An arginine in a loop of the target, a fluoroacetyl-CoA-specific thioesterase-like domain-containing protein, met the starting antibody Fv with hydrogen bonds, a salt bridge and packing against aromatic rings. A script mutated this Fv, building each variant on the running best and comparing the two. All structures and outcomes here were computed predictions, untested by experiment.

Target: MIVTAHNTAIAMGSGDLSVFATPAMIALMEKAAMELAAQYCEPGQTTVGTRVNVDHKRATAVGIEVEARAELVSQEGRKLTFRVVATDERGEIGSGEHDRFIVDREKFMSKL

Starting Fv: VH: QVQLKESGPGLVAPSQSLSITCTVSGFSLEDWNVNWIRQPPGKGLEWLGMIDWFGKTTYNSALKSRLSITKDNSKSQVFLKMNSLQTDDTARYYCARLDNVTPKVSYFGYWGQGTLVTVSA VL: DIQMTQTTSSLSASLGDRVTISCRASHDIKGYLNWYQQKPDGTLKLLIYYASSLQSGVPSRFSGSGSGTDYSLTISNLEQEDVATYFCQQSYSKQFTFGGGTKLEIK

Backbone model:
Amino acid sequence: MIVTAHNTAIAMGSGDLSVFATPAMIALMEKAAMELAAQYCEPGQTTVGTRVNVDHKRATAVGIEVEARAELVSQEGRKLTFRVVATDERGEIGSGEHDRFIVDREKFMSKL
Amino acid sequence: QVQLKESGPGLVAPSQSLSITCTVSGFSLEDWNVNWIRQPPGKGLEWLGMIDWFGKTTYNSALKSRLSITKDNSKSQVFLKMNSLQTDDTARYYCARLDNVTPKVSYFGYWGQGTLVTVSA
Amino acid sequence: DIQMTQTTSSLSASLGDRVTISCRASHDIKGYLNWYQQKPDGTLKLLIYYASSLQSGVPSRFSGSGSGTDYSLTISNLEQEDVATYFCQQSYSKQFTFGGGTKLEIK
Repeated sequence: MIVTAHNTAIAMGSGDLSVFATPAMIALMEKAAMELAAQYCEPGQTTVGTRVNVDHKRATAVGIEVEARAELVSQEGRKLTFRVVATDERGEIGSGEHDRFIVDREKFMSKL
Repeated sequence: QVQLKESGPGLVAPSQSLSITCTVSGFSLEDWNVNWIRQPPGKGLEWLGMIDWFGKTTYNSALKSRLSITKDNSKSQVFLKMNSLQTDDTARYYCARLDNVTPKVSYFGYWGQGTLVTVSA
Repeated sequence: DIQMTQTTSSLSASLGDRVTISCRASHDIKGYLNWYQQKPDGTLKLLIYYASSLQSGVPSRFSGSGSGTDYSLTISNLEQEDVATYFCQQSYSKQFTFGGGTKLEIK
């Protein structure tokens, strides 16, 4: 994705600088993990995010391309743990861990 | 600590039904899959079926018509029922938890001690 | 269904020996193969998962290898406590199947 004026810290209210927002980086990382997790789900299943523990190590300017990728590192019952990394053209900008749980779609929504 | 323990009838007459209970501790049946495996005397291991964390069952295709696996999450119990017993159903019956490193890399990480069931007149 | 074959049903060896137990699958199982030890009292435990990964708490004298359809378990420096029957099991298919077992005895 490209960093825009809409996903900067000032625009999202997470800071006062016009740089790629930490929450936007986290959303990009979670999207990568969610898409990978979907490959392991049976029909009627999905995953929900339950934990994010990441560092945002370097700022990225508006107009620069950023991307995230996820690697599944472990499973404990219904819990999946991912390593997540975000990069821009100069390399890594953030990394850490993300947990997701496998849930039944209908059952999860019925308990809201 | 993770534990599984089978409890069964010991001796059952032919044509009757078998009921075995697996009582688990140290983990939730809502988060883990439990399997049944049997071993006839002097023979190898045969997987019978699994009940997953959502209660969905998968059975050995050769035995499917005679098997029913259910569970009670609140009691930490999994139940095996097998109908129309014959003498060749004599075996040690085990329950085991399916563990994963990833969704595709799985194994039976924890086993009960097994319970002997003899089918004899 | 995927058939698992352990052609050696029993094996006799001396303390300190290195033994190899073979397992063959009827189809390529992509390394999704596990090894279990069954003691004489009937208790079972996992030794090796995913062809070659050693389970926590298992002595390093146990190792696994293989790919495709051919797999093996190796026990180096055989000890008395290794008297057991060894089973391979494939987890490639949801119809889990086991090999017939290889009983190991000490001379």

Numbering runs sequentially along each chain rather than following an antibody scheme. Binder residues carry a VH or VL label, and unlabelled residues belong to the target.

That arginine, Arg78, hydrogen-bonded to the backbones of VH Glu30 and VH Asp31 and formed a salt bridge with the latter. VH Trp32 in CDR-H1 lay beside it, while VH Trp53 and VH Phe54 in CDR-H2 pressed against it. CDR-H3 stretched from the strand bearing Leu72 and Gln75 to Tyr40 on a helix. VH Lys56 and VL Lys94 formed salt bridges with Glu42.

## Variant 1: VH T102P and P103L

In CDR-H3, VH Thr102 had rested on Leu72, and VH Pro103 had nestled among Tyr40, Leu72, Gln75 and Leu80. Changing them to proline and leucine, respectively, was expected to reduce affinity sharply. No reliable binding pose emerged. Moving a proline shifts where the backbone is constrained, which may have reshaped this loop, but neither mutation could be blamed alone.

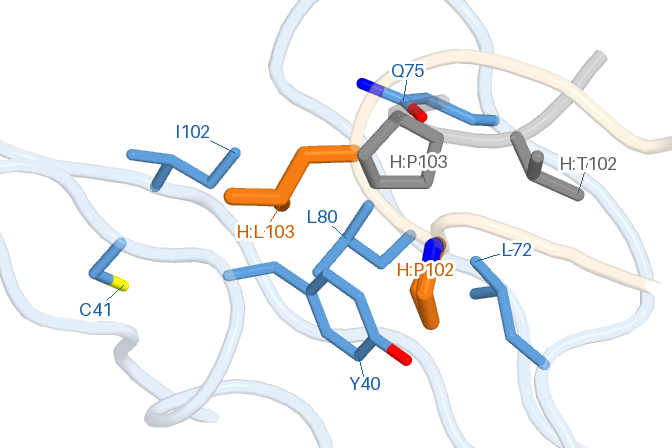
VH T102P and P103L near Tyr40, Leu72, Gln75 and Leu80, with old side chains gray, new ones orange and target residues blue. Only one of the repeated predictions is pictured each time, with dashes for its possible hydrogen bonds; the text goes by what most predictions agree on, which may be fewer bonds.

## Variant 2: VH P103A

VH Pro103 alone became alanine, removing the ring that lay against Tyr40, Leu72, Gln75 and Leu80. A large reduction in affinity was expected, and the Fv's placement became uncertain. In the starting loop, proline probably supplied both a useful bend and a fit to this largely hydrophobic patch.

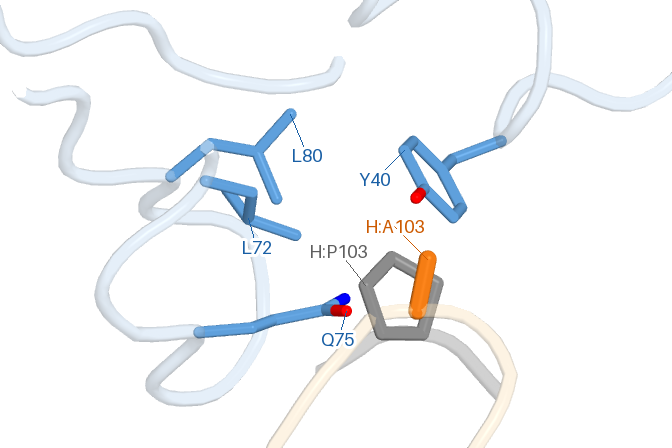
VH P103A with Tyr40, Leu72, Gln75 and Leu80.

## Variant 3: VH V101L and P103L

Leucines replaced VH Val101, whose backbone hydrogen-bonded to that of Gln75, and VH Pro103, beside Tyr40 and Leu72. The pair was expected to reduce affinity greatly. With no dependable pose, one could only infer that extra hydrophobic bulk did not compensate for losing proline in this setting.

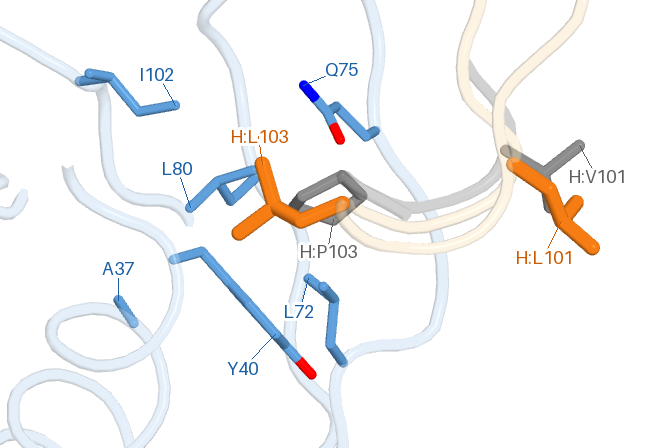
VH V101L and P103L near Tyr40, Leu72 and Gln75.

## Variant 4: VH W53Y

VH Trp53, which covered Gly77, Arg78 and Ile102, became tyrosine. Expected affinity was essentially unchanged, so the starting design remained the running best. Tyrosine packed only against Arg78, suggesting that a smaller aromatic ring could do much of the same job.

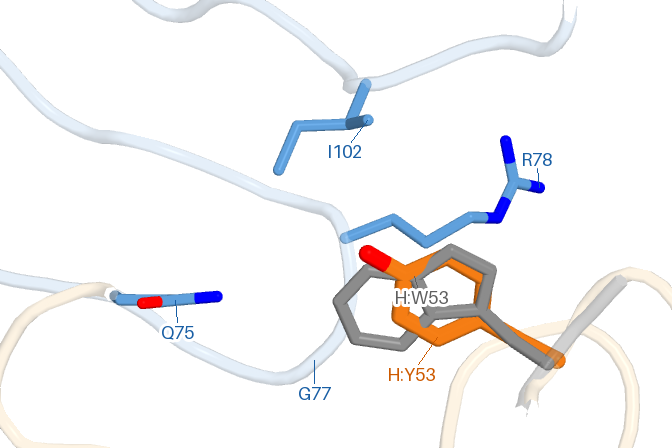
VH W53Y beside Gly77, Arg78 and Ile102.

## Variant 5: VH F54E and T102R

Glutamate replaced VH Phe54, which touched Gln45, Arg78, Ile102, Val103 and Asp104, while arginine replaced VH Thr102 on Leu72. Together they were expected to reduce affinity severely, and the complex could not be modelled with confidence. Either charge might have been costly against nonpolar surface.

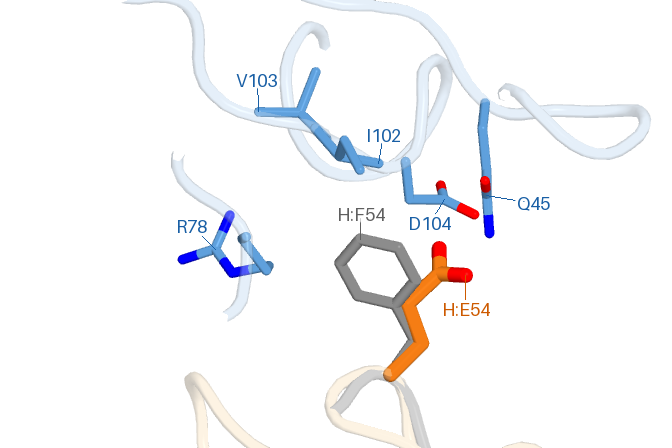
VH F54E, overlaid on the earlier pose, with Gln45, Arg78, Ile102 and Asp104.

## Variant 6: VH N100L

VH Asn100, lying against Gln75, was exchanged for leucine, similar in size but nonpolar. This mutation was expected to reduce affinity. Its contacts were uncertain, though a polar side chain plausibly made a better neighbour for the amide of Gln75.

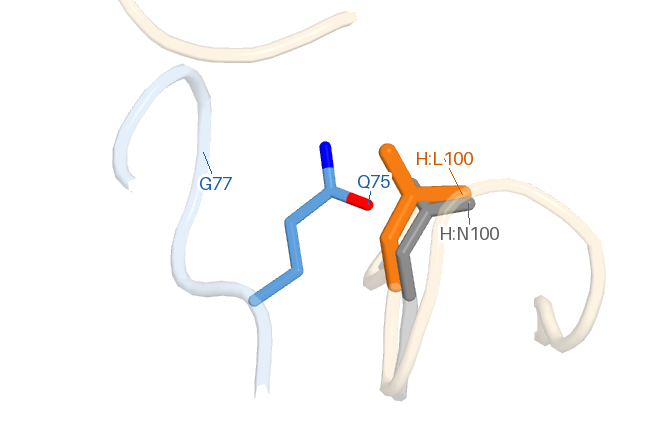
VH N100L near Gln75 and Gly77.

## Variant 7: VH N100S and P103N

Serine took the place of VH Asn100 beside Gln75, and asparagine that of VH Pro103 on the patch around Leu72. Expected affinity fell steeply, with no convincing pose. Losing the proline could have sufficed, as in variant 2, leaving serine's effect unknown.

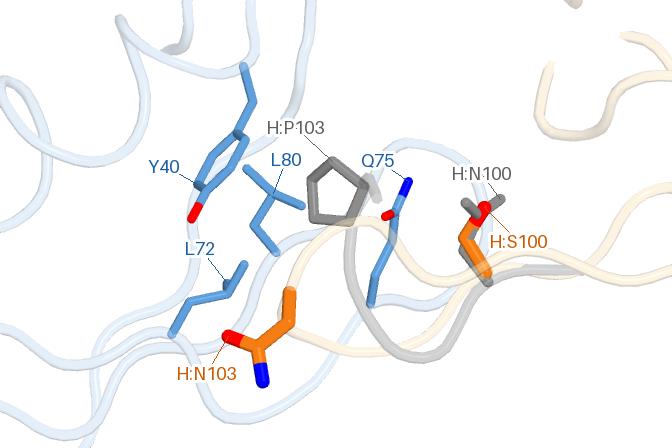
VH N100S and P103N, laid onto the earlier pose, with Tyr40, Leu72 and Gln75.

## Variant 8: VH F54R

VH Phe54 became arginine, giving up the ring that lay among Gln45, Arg78 and the Ile102 strand. The expected result was reduced affinity. The pose was unresolved, but a flexible cation near Arg78 seemed a poor substitute for a flat, nonpolar surface.

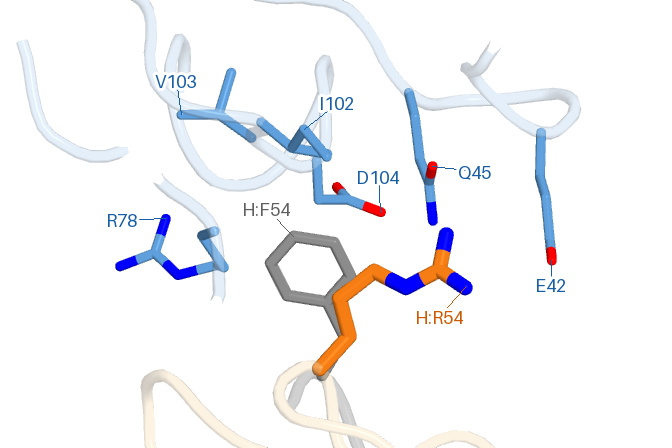
VH F54R, superimposed on the earlier pose, with Gln45, Arg78, Ile102 and Asp104.

## Variant 9: VH W32L and P103D

VH Trp32, which lay over Glu76 and Gly77, became leucine, and VH Pro103, against Leu72 and Leu80, became aspartate. This combination was expected to reduce affinity substantially and gave no trustworthy pose. A lost aromatic face, a freer backbone or a charge beside leucines could each have contributed.

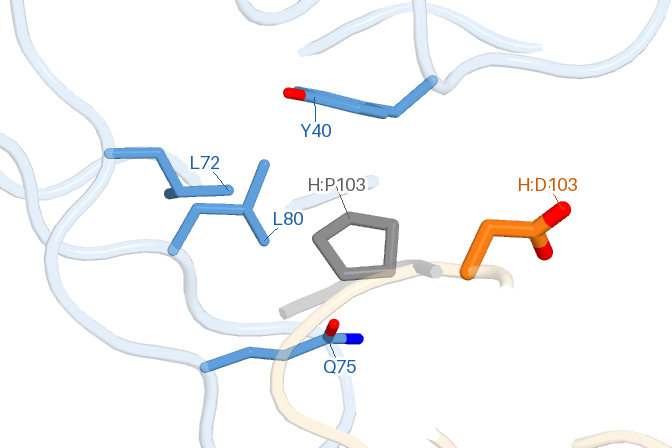
VH P103D, placed on the earlier pose, with Tyr40, Leu72 and Leu80.

## Variant 10: VH N100Q and T102P

VH Asn100, against Gln75, was lengthened to glutamine, and VH Thr102, against Leu72, became proline. The pair was expected to enhance affinity, and this variant became the running best.

VH Gln100 kept the packing on Gln75 and added a hydrogen bond to it, while VH Pro102 lay along Leu72, Val73 and Ser74. VH Lys104 now touched Gln39 and hydrogen-bonded to its backbone. In exchange, VH Val101 lost its backbone bond to Gln75, and VH Pro103 its packing on Tyr40 and Leu72. A longer amide and a stiffer backbone apparently reseated the loop, though their contributions could not be separated.

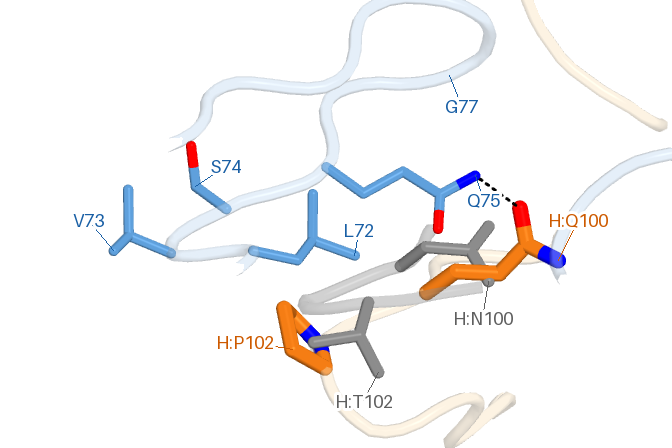
VH N100Q and T102P with Leu72, Val73, Ser74 and Gln75.

## Variant 11: VH W32T

On the new running best, threonine replaced VH Trp32 over Glu76 and Gly77. That alone was expected to reduce affinity sharply, and it left the pose in doubt. Glycine exposes backbone on which a broad ring can lie, and threonine was probably too small to cover it.

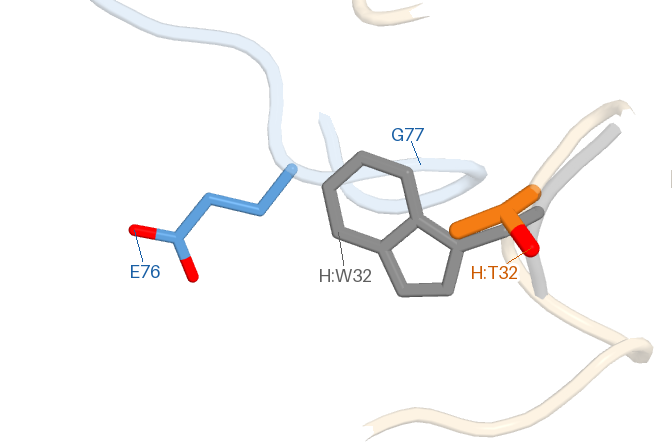
VH W32T, overlaid on the earlier pose, with Glu76 and Gly77.

## Variant 12: VH P102V and VL Y32F

Valine replaced VH Pro102 along Leu72, Val73 and Ser74, and phenylalanine replaced VL Tyr32, which had no consistent target contact. Affinity was expected to drop a long way. No clear pose remained. Losing proline's constraint seemed the likelier cause, although an indirect effect from VL could not be excluded.

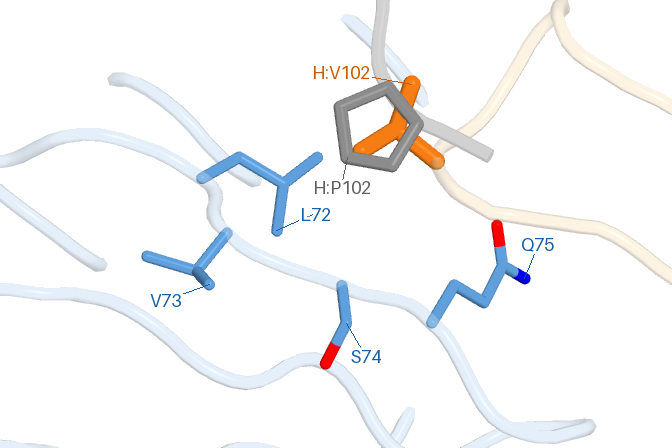
VH P102V beside Leu72, Val73 and Ser74.

## Variant 13: VH V101G and P103L

By now VH Val101 had no steady partner on the target, and VH Pro103 only grazed Tyr40. Mutating them to glycine and leucine, respectively, was expected to enhance affinity, and both were carried forward.

The backbone of VH Leu103 hydrogen-bonded to Tyr40, VH Gly101 brushed Tyr40, Leu72 and Gln75, and VH Pro102 lost contact with Val73. Variant 1 had contained the same proline and leucine but lacked VH Gln100 and VH Gly101, so context evidently mattered. Glycine's flexibility may have let the loop accommodate them.

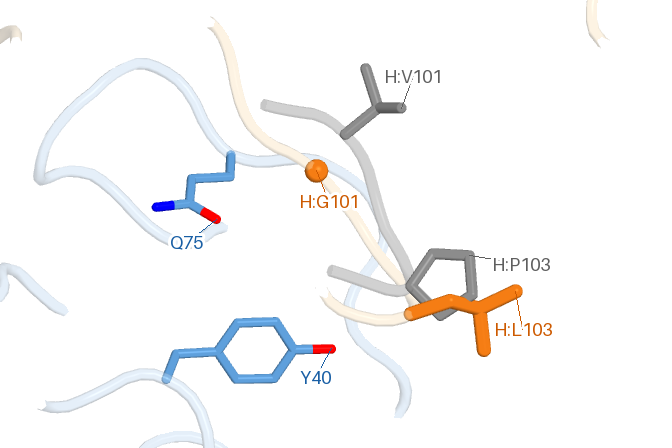
VH V101G and P103L near Tyr40 and Gln75.

## Variant 14: VH W32T and P102L

VH Trp32, over Glu76 and Gly77, became threonine, while VH Pro102, on Leu72 and Ser74, became leucine. A major reduction in affinity was expected, and the Fv could not be placed reliably. The threonine had been damaging alone in variant 11, so leucine's share was unclear.

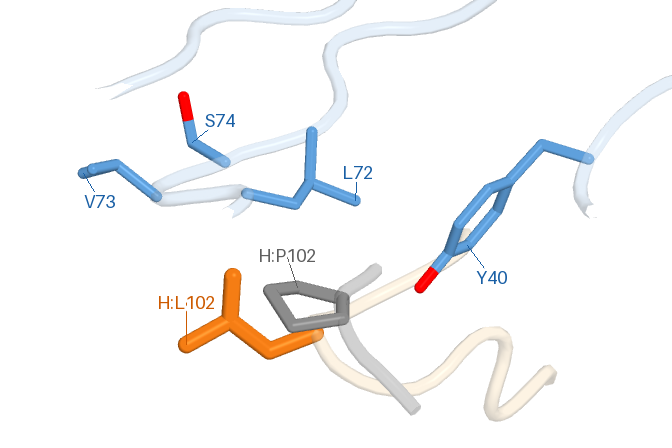
VH P102L, laid onto the earlier pose, with Tyr40, Leu72 and Ser74.

## Variant 15: VH P102F and L103W

Phenylalanine replaced VH Pro102 on Leu72 and Ser74, and tryptophan replaced VH Leu103, whose backbone bonded to Tyr40. These mutations were expected to reduce affinity greatly. No credible pose was found; crowding by the large rings and loss of proline's constraint were both plausible causes.

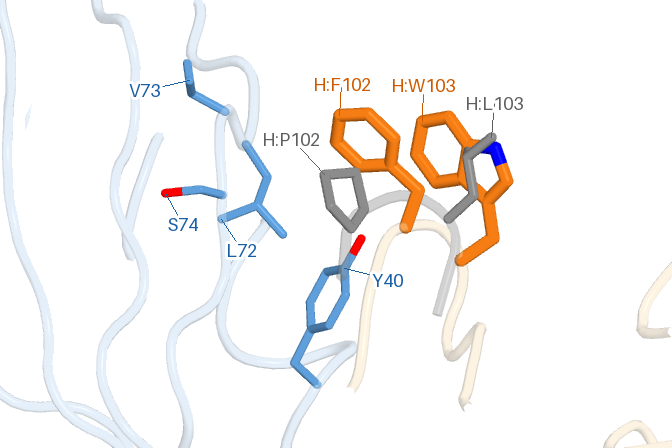
VH P102F and L103W, superimposed on the earlier pose, with Tyr40, Leu72 and Ser74.

## Variant 16: VH W53Y

VH Trp53, still against Gly77, Arg78 and Ile102, was again changed to tyrosine. This time the mutation was expected to enhance affinity, and it joined the running best. Tyrosine gave up Gly77 but packed on Ile102 as well as Arg78, unlike in variant 4. The remodelled CDR-H3 may have positioned it better, though the contacts alone did not explain its advantage over tryptophan.

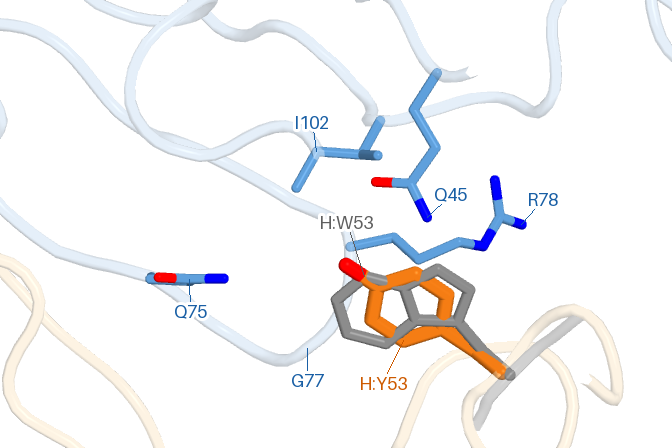
VH W53Y with Gln45, Gly77, Arg78 and Ile102.

## Variant 17: VH F54R

Arginine was tried again in place of VH Phe54, which still touched Gln45, Arg78, Ile102, Val103 and Asp104. The expected reduction in affinity was large, and the pose was unreliable. Losses in both backgrounds suggested that this surface preferred an uncharged ring, despite the nearby acidic Asp104.

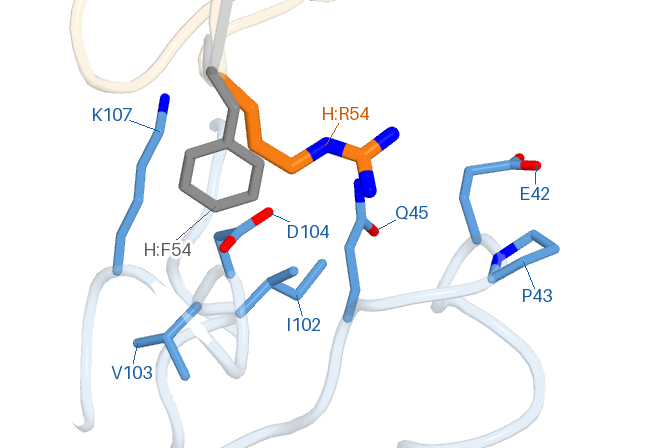
VH F54R, placed on the earlier pose, with Glu42, Gln45, Ile102 and Asp104.

## Variant 18: VH Q100T and G101N

VH Gln100, hydrogen-bonded to Gln75, became threonine, and VH Gly101, lightly touching Tyr40, Leu72 and Gln75, became asparagine. The pair was expected to reduce affinity severely, and new contacts could not be assigned. Threonine may have been too short to reach Gln75, or asparagine too bulky for glycine's place.

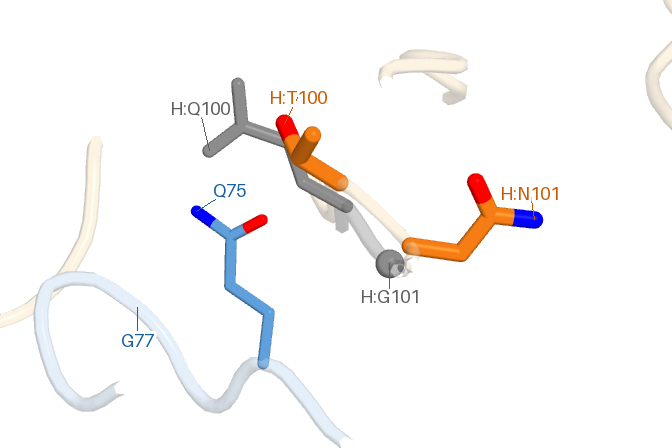
VH Q100T and G101N near Gln75 and Gly77.

## What the predictions favored

Variant 16 was the best design overall, carrying VH W53Y, N100Q, V101G, T102P and P103L with VL unchanged. Its interface was modelled with confidence, and together these mutations were expected to enhance affinity greatly over the start.

Final Fv: VH: QVQLKESGPGLVAPSQSLSITCTVSGFSLEDWNVNWIRQPPGKGLEWLGMIDYFGKTTYNSALKSRLSITKDNSKSQVFLKMNSLQTDDTARYYCARLDQGPLKVSYFGYWGQGTLVTVSA VL: DIQMTQTTSSLSASLGDRVTISCRASHDIKGYLNWYQQKPDGTLKLLIYYASSLQSGVPSRFSGSGSGTDYSLTISNLEQEDVATYFCQQSYSKQFTFGGGTKLEIK

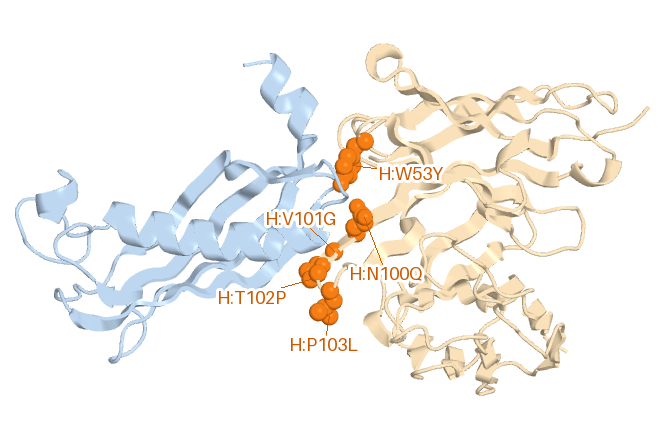
The final complex, with the target pale blue, the binder pale orange and side chains that differ from the start as orange spheres.

Around Arg78, the predictions favored aromatic side chains: VH Trp32 over Glu76 and Gly77, VH Tyr53 against Arg78 and Ile102, and VH Phe54 reaching Gln45 and the Ile102 strand. The polar bonds from VH Glu30 and VH Asp31 to Arg78 persisted, as did the salt bridge from VL Lys94 to Glu42, though no mutation tested them.

In CDR-H3, they favored a combination: the long amide of VH Gln100 for Gln75, a flexible VH Gly101, and a rigid VH Pro102 on Leu72 and Ser74. The backbone of VH Leu103 bonded to Tyr40, while VH Lys104 lay against Gln39 and Tyr40.

The predictions argued against a small side chain at VH 32, a charge at VH 54 and leucine at VH 100. They also disfavored every variant left without a proline at either VH 102 or VH 103. This target appeared to want aromatic cover around its arginine loop and a proline-shaped CDR-H3, with the proline's best position depending on its neighbours.